Mutating an antibody against a cyanobacterial HMA domain

The target was a heavy-metal-associated (HMA) domain protein from Cyanophyceae. Its site spanned helical surfaces and neighboring loops, mixing small alanines with charged side chains.

Target sequence: MVTMTLQLKVPKMACSACVNTIAKAVQSIDPAANVEADPKTKLVKIQTVKPESAIREAIADAGYPAA

Starting antibody Fv: VH: EVQLVESGGGLVQPGRSLTLSCGASGFKYIIPAMHWVRQAPGKGLEWVSGIHTVLDKTGYADSVKGRFIISRDNAKNSLYLHMRSLTAEDTALYYCAKLGPYPVYDGRGSEYWGQGTLVTVSS VL: QSVLTQPPSVSAAPGQKVAISCSGSTSNAGFEYFSWYQQFPGTAPKLLLYDDNKRPSGIPDRFSGSKSGTSATLGITGLQTGDEAVYFCSTGEVQLVRWLFGGGTKLTVL

In silico complex, binder last:
Amino acid sequence: MVTMTLQLKVPKMACSACVNTIAKAVQSIDPAANVEADPKTKLVKIQTVKPESAIREAIADAGYPAA
Amino acid sequence: EVQLVESGGGLVQPGRSLTLSCGASGFKYIIPAMHWVRQAPGKGLEWVSGIHTVLDKTGYADSVKGRFIISRDNAKNSLYLHMRSLTAEDTALYYCAKLGPYPVYDGRGSEYWGQGTLVTVSS
Amino acid sequence: QSVLTQPPSVSAAPGQKVAISCSGSTSNAGFEYFSWYQQFPGTAPKLLLYDDNKRPSGIPDRFSGSKSGTSATLGITGLQTGDEAVYFCSTGEVQLVRWLFGGGTKLTVL
């Protein structure tokens, strides 16, 4: 298994509560994922072994679609 | 193949209770949000309730608040609707559905609905 | 109260075009996007459009959608007799787990 680093822009991420929800959504797919998010830049960096499509789907399903 | 299958419908008397079930299969990942949508004979669609496991939240239409309880068993990948204090207004075909503004599943481009289970509330 | 209002019916001849409106109420202020569904008699609804104007795989580009404020419009061009169905709009708010459906519009192709 290969760990990938994804960088996604999430325009609706405005605060720390949003960051927590996005992290929970990612970790529902990959419990071991590392999630770093910056509400100022709207960027989310994700270290994961799961496909980008599954990660994007999970974030979108939580109400935070990536661009 | 991805499939949603409802069960538990039937004929019940007003004031009684009934529990509907929906089994989900063929999904690679847990479905974070699932919903019940009903359709009375000859009428339109009415959203009834939804549950979102990532958000740890449930929602109910005003018409069913206080009478219906949605729940989910993630281990069995099953969705339930416990309906209490049923009236004739609750007579409908009840669908289990994956809804959302972002309805794709694992790269697929469609929402998923079951075939429905009929609830008839009559004396 | 939250309501999505659609005309009960519309009609047009084959090859023509129609627009089906979906008007939101003041209670719809928190809803961000619209979906559209096609339903033939005796079948479950089928998704036509999501996120206001996106088509899932298999839906032809003669189906289109738009949003203006709390309202949405489904456009269908090149009408076919097989398009005769009931069309529902829907909107939702993921964070509050709230969804609505419109009352449906019966399309007749004459």

Structures and binding effects all came from model predictions, and experiments might show something different. Numbering runs sequentially along each chain. Antibody residues are marked VH or VL, and unmarked residues are the target's. Each round was compared with the parent, the best design up to then.

The first round changed VH tyrosine 102 to glutamate and VH valine 104 to asparagine. The tyrosine had rested against Ala60 and Pro65, while the valine grazed Glu57. The variant was predicted to bind far worse and was dropped. It could not be placed reliably on the target. Losing nonpolar contact and adding negative charge near an acidic helix were plausible causes, though the mutations were not separated.

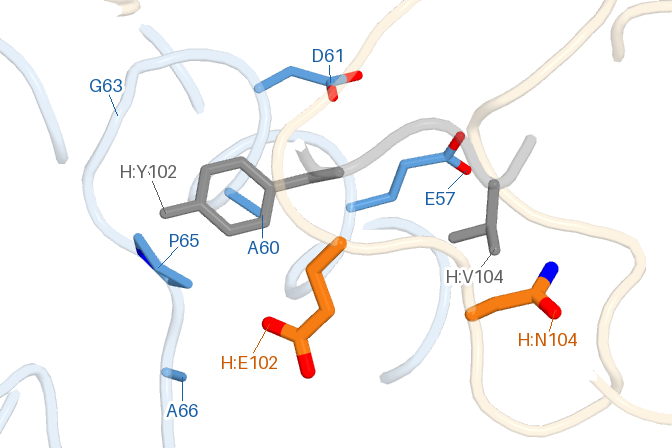
VH Tyr102 to glutamate and Val104 to asparagine near Glu57, Ala60 and Pro65, with old side chains gray, new ones orange and target residues blue. Each close-up shows one of several predicted models, with close polar atoms joined by dashes; the discussion ignores those that don't recur across predictions.

Round two mutated VH glycine 100, which had no lasting target contact, to threonine. Predicted binding was stronger, and this became the parent. The threonine only brushed Asp61, but VH Tyr102 traded Ala60 for Gly63, VH Val104 reached Arg56, and VH Tyr105 met Ser53. Replacing a flexible glycine may have settled the CDR-H3 loop.

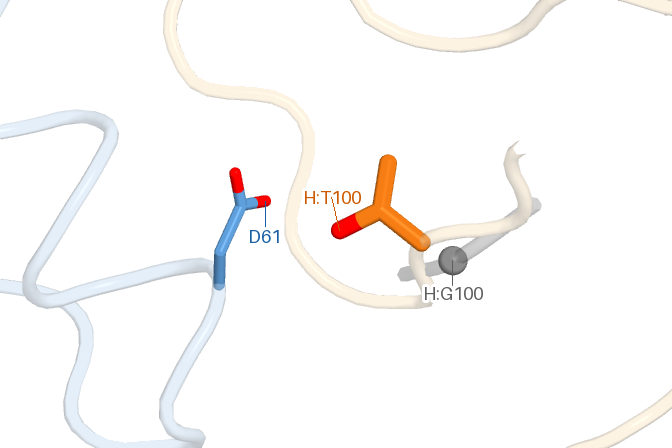
VH Gly100 to threonine, beside Asp61.

Next came VH proline 32 to isoleucine with VH threonine 53 to valine. The proline had lain against Asp61, and the threonine had no regular partner. The pair was predicted to boost binding greatly and was carried forward. VH Ile32 touched Ala58 as well as Asp61, while VH Val53 stayed off the target. VH Ile30 gained Ser28 and VH Tyr102 regained Ala60, though VH Val104 left Arg56. Fuller nonpolar coverage of the helix probably helped, but neither mutation could be credited alone.

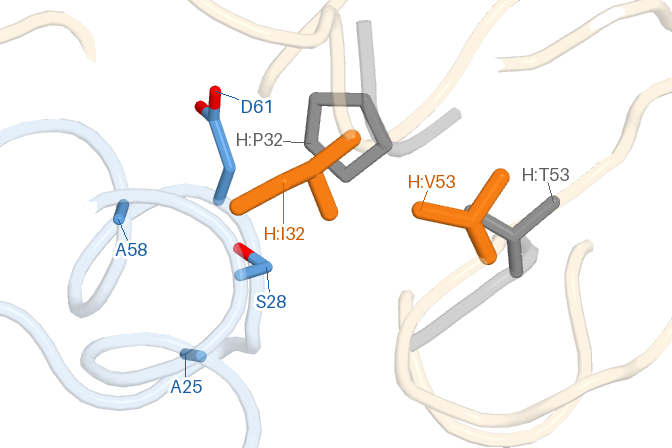
VH Pro32 to isoleucine and Thr53 to valine, with Ala25, Ser28, Ala58 and Asp61.

Round four turned VH valine 104, which leaned on Glu57, to threonine. Predicted binding was about the same, so the parent stayed. The threonine skimmed Arg56, Glu57 and Ala60, and VH Tyr102 gained a hydrogen bond to Lys12. A similarly shaped polar residue seemed acceptable beside these charged side chains.

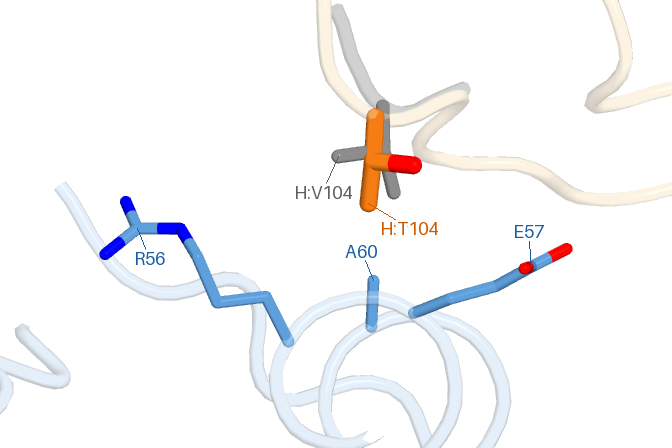
VH Val104 to threonine, near Arg56, Glu57 and Ala60.

Round five combined VH tyrosine 102 to arginine with VH tyrosine 105 to histidine. The former had covered Lys12, Ala60, Gly63 and Pro65, and the latter touched Ser53. This was expected to hurt, and was discarded. The arginine kept only Pro65 and the histidine scarcely reached Ser53, although VH Val104 gained Arg56 and VL Gln95 gained Tyr64. As in round one, losing the broad ring at VH 102 was a suspect, though not an isolated one.

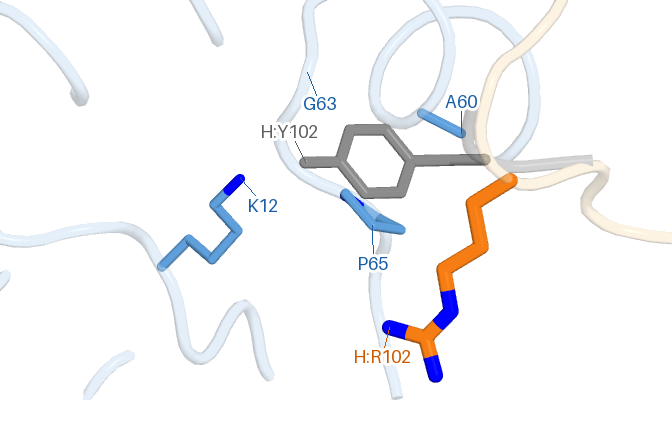
VH Tyr102 to arginine, with Lys12, Ala60, Gly63 and Pro65.

Round six changed VH histidine 52 to asparagine and VH tyrosine 105 to methionine. The histidine had hydrogen-bonded to the Asp61 backbone, and the tyrosine lay against Ser53. The result was predicted to bind better and became the parent. The asparagine preserved the hydrogen bond, while the methionine lightly touched Glu57. VH Val54 gained a backbone hydrogen bond to Lys24 and contact with Ala62. The smaller asparagine may have let CDR-H2 sit closer, although the methionine could also have contributed.

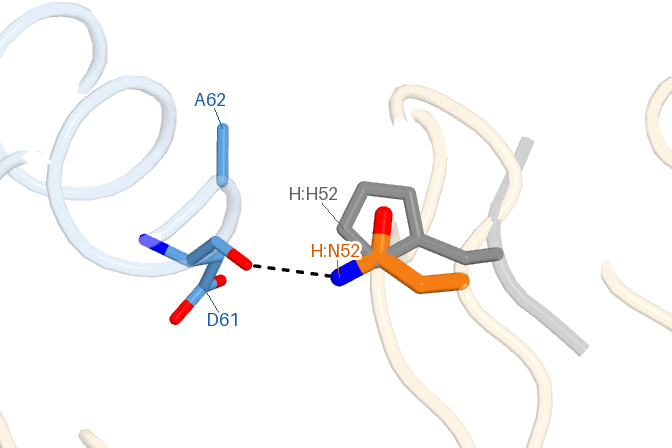
VH His52 to asparagine, beside Asp61 and Ala62.

In round seven, VH threonine 58, which had no consistent target contact, became isoleucine. Predicted binding hardly moved, and the parent was retained. The isoleucine also stayed clear of the target, so its extra nonpolar surface presumably had nothing to cover.

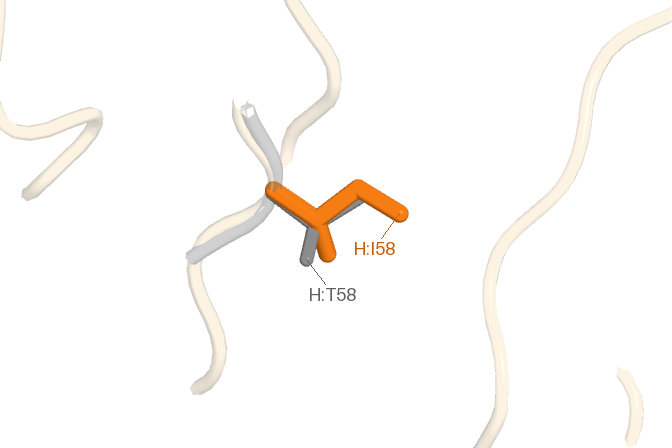
VH Thr58 to isoleucine, with no target residue close enough to draw.

Round eight mutated VH threonine 100, in faint contact with Asp61, to histidine. This was computed to be roughly neutral and was not kept. The histidine lay against Asp61 and hydrogen-bonded to it, but that bond may merely have replaced bonds to water. Both residues could have served by being less flexible than glycine.

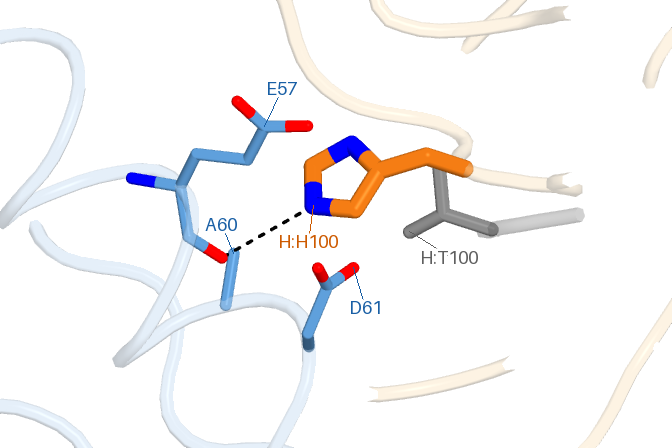
VH Thr100 to histidine, near Glu57, Ala60 and Asp61.

Round nine took VH isoleucine 32, seated against Ala58 and Asp61, to glutamate. Predicted binding was much weaker, leaving the parent in place. The glutamate kept both contacts and added a hydrogen bond to the Ala62 backbone, but its negative charge lay close to Asp61, and VH Val54 lost Ala62. Repulsion probably outweighed the new bond.

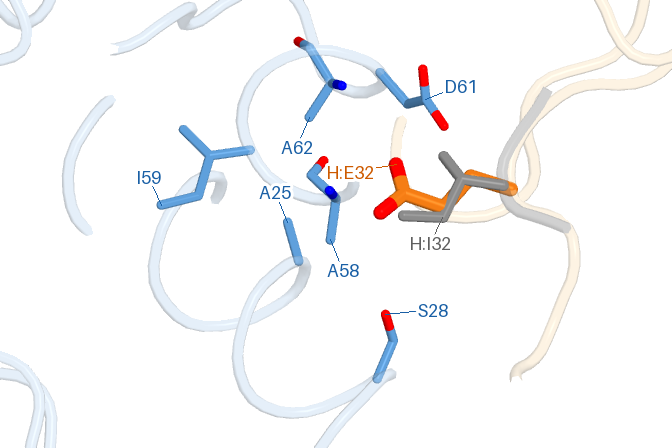
VH Ile32 to glutamate, with Ala58, Asp61 and Ala62.

Round ten changed VH valine 54 to aspartate. The valine had nestled among Lys24, Ala25 and Ala62, with a backbone hydrogen bond to Lys24. The mutation was computed to be highly unfavorable and was rejected. The aspartate still touched Lys24 and Ala25, but lost the hydrogen bond and Ala62, which VL Val94 also left. Despite the nearby lysine, this alanine-lined spot apparently suited a charge poorly.

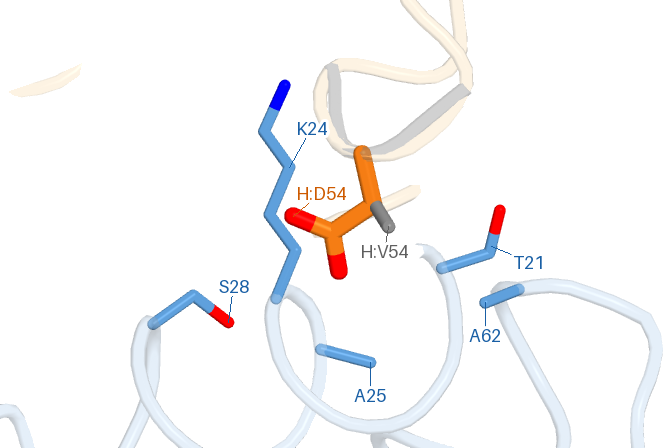
VH Val54 to aspartate, among Lys24, Ala25 and Ala62.

Round eleven paired VH valine 53 to tyrosine with VL valine 94 to leucine. The VH valine had just reached Lys24, and the VL valine sat against Ala62 and Gly63. Together they were predicted to diminish binding sharply, and neither was kept. The tyrosine grazed Lys24 and Ser28, and the leucine held only Gly63. Either larger side chain might have spoiled the fit, but these modest contact changes did not explain so large a drop.

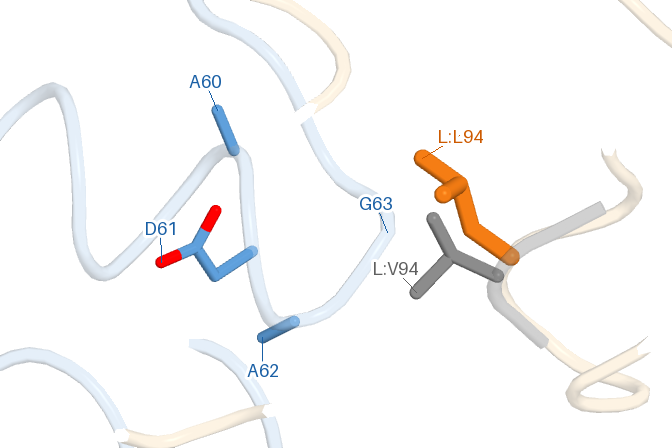
VL Val94 to leucine, near Ala62 and Gly63.

Round twelve brought VH isoleucine 32 to asparagine and VH aspartate 56 to arginine. The isoleucine had contacted Ala58 and Asp61, while the aspartate brushed Lys24. The variant was predicted to bind worse and was set aside. The asparagine exchanged its contacts for a hydrogen bond to Ser28, the arginine found no stable partner, and VH Val54 lost Ala62 and its bond to Lys24. This fitted a nonpolar preference at VH 32, though the arginine may have shared the blame.

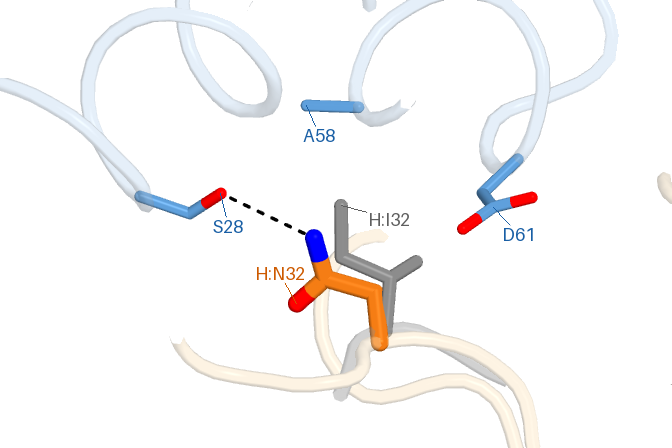
VH Ile32 to asparagine, with Ser28, Ala58 and Asp61.

Round thirteen mutated VH valine 54, still bonded to Lys24 and touching Ala25 and Ala62, to arginine. This was expected to hurt badly, so the valine stayed. The arginine kept contact with Lys24 and Ala25 and hydrogen-bonded to Ser28 and the Lys24 backbone, but lost Ala62. VH Ile32 gained Ala25 and VH Leu55 gained Ala62, while VH Tyr29 left Lys50 and VL Val94 left Ala62. With both charges faring poorly, the position seemed to need a compact nonpolar group.

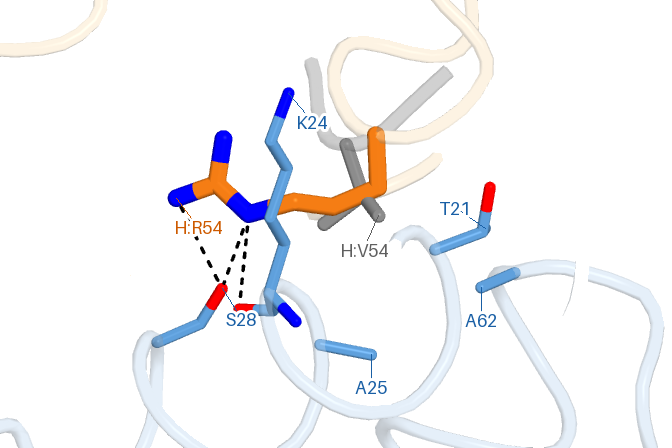
VH Val54 to arginine, near Lys24, Ala25, Ser28 and Ala62.

Round fourteen changed VH lysine 98, which formed salt bridges with Glu57 and Asp61, to phenylalanine. Predicted binding was far weaker, and the mutation was dropped. No dependable bound arrangement emerged. An uncharged ring could not pair with those carboxylates, suggesting that the lysine was an anchor.

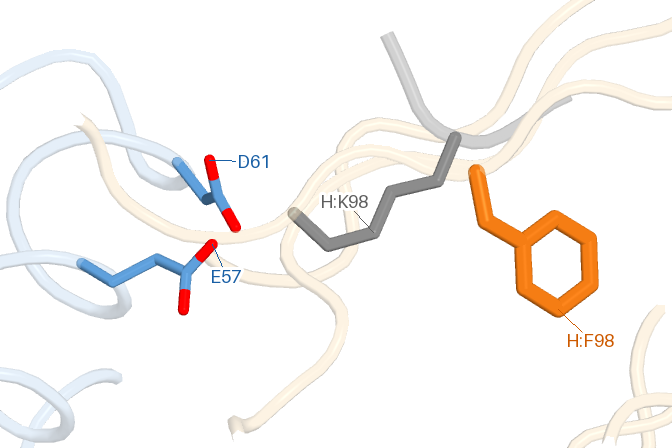
VH Lys98 to phenylalanine, laid onto the parent's pose beside Glu57 and Asp61.

Round fifteen combined VH valine 104 to threonine with VH glutamate 111 to aspartate. The valine had touched Glu57, and the glutamate had no persistent contact. Predicted binding was essentially unchanged, and the parent stood. Neither new residue engaged the target, while VH Met105 gained Glu52 and Arg56 and VL Val94 lost Ala62. Both conservative swaps appeared tolerable.

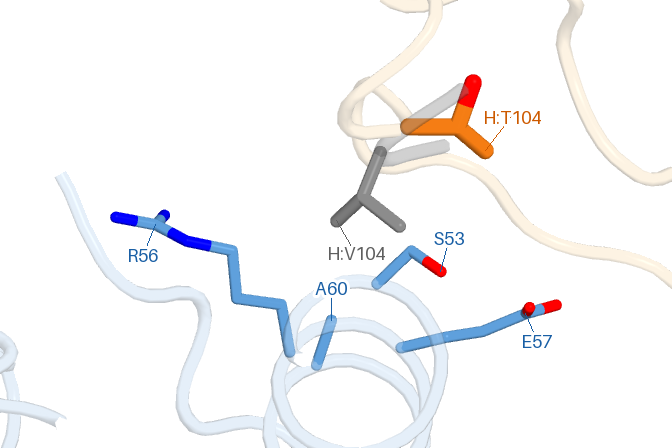
VH Val104 to threonine, with Ser53, Arg56, Glu57 and Ala60.

The best design was therefore the parent from round six, carrying VH Ile32, Asn52, Val53, Thr100 and Met105. It was predicted to bind far better than the start, with a confidently modelled interface.

Final sequences: VH: EVQLVESGGGLVQPGRSLTLSCGASGFKYIIIAMHWVRQAPGKGLEWVSGINVVLDKTGYADSVKGRFIISRDNAKNSLYLHMRSLTAEDTALYYCAKLTPYPVMDGRGSEYWGQGTLVTVSS VL: QSVLTQPPSVSAAPGQKVAISCSGSTSNAGFEYFSWYQQFPGTAPKLLLYDDNKRPSGIPDRFSGSKSGTSATLGITGLQTGDEAVYFCSTGEVQLVRWLFGGGTKLTVL

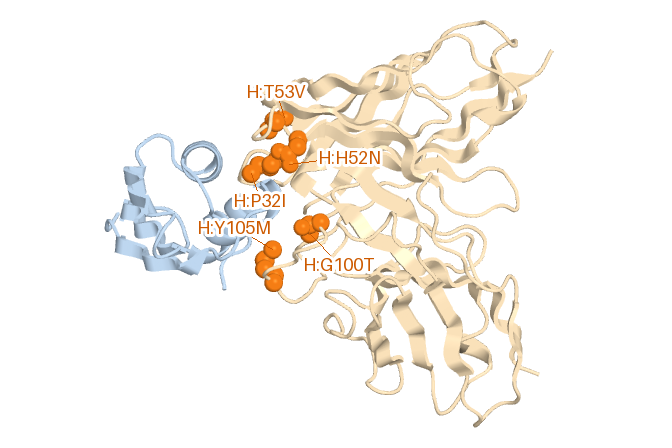
The final complex, with the target pale blue, the antibody pale orange and side chains that differ from the start as orange spheres.

Overall, the predictions favored a positive charge at VH 98 facing Glu57 and Asp61, and a compact nonpolar residue at VH 54 against Lys24, Ala25 and Ala62. They also favored threonine or histidine at VH 100 and, with less certain attribution, isoleucine at VH 32 over Ala58, asparagine at VH 52 bonding to the Asp61 backbone, tyrosine at VH 102 across Ala60, Gly63 and Pro65, and valine at VL 94. VH Tyr29, VH Ile30, VL Glu32 and VL Gln95 supplied further contacts but were never varied. The predictions argued against an acid at VH 32, either charge at VH 54, and giving up snug nonpolar contact for extra hydrogen bonds.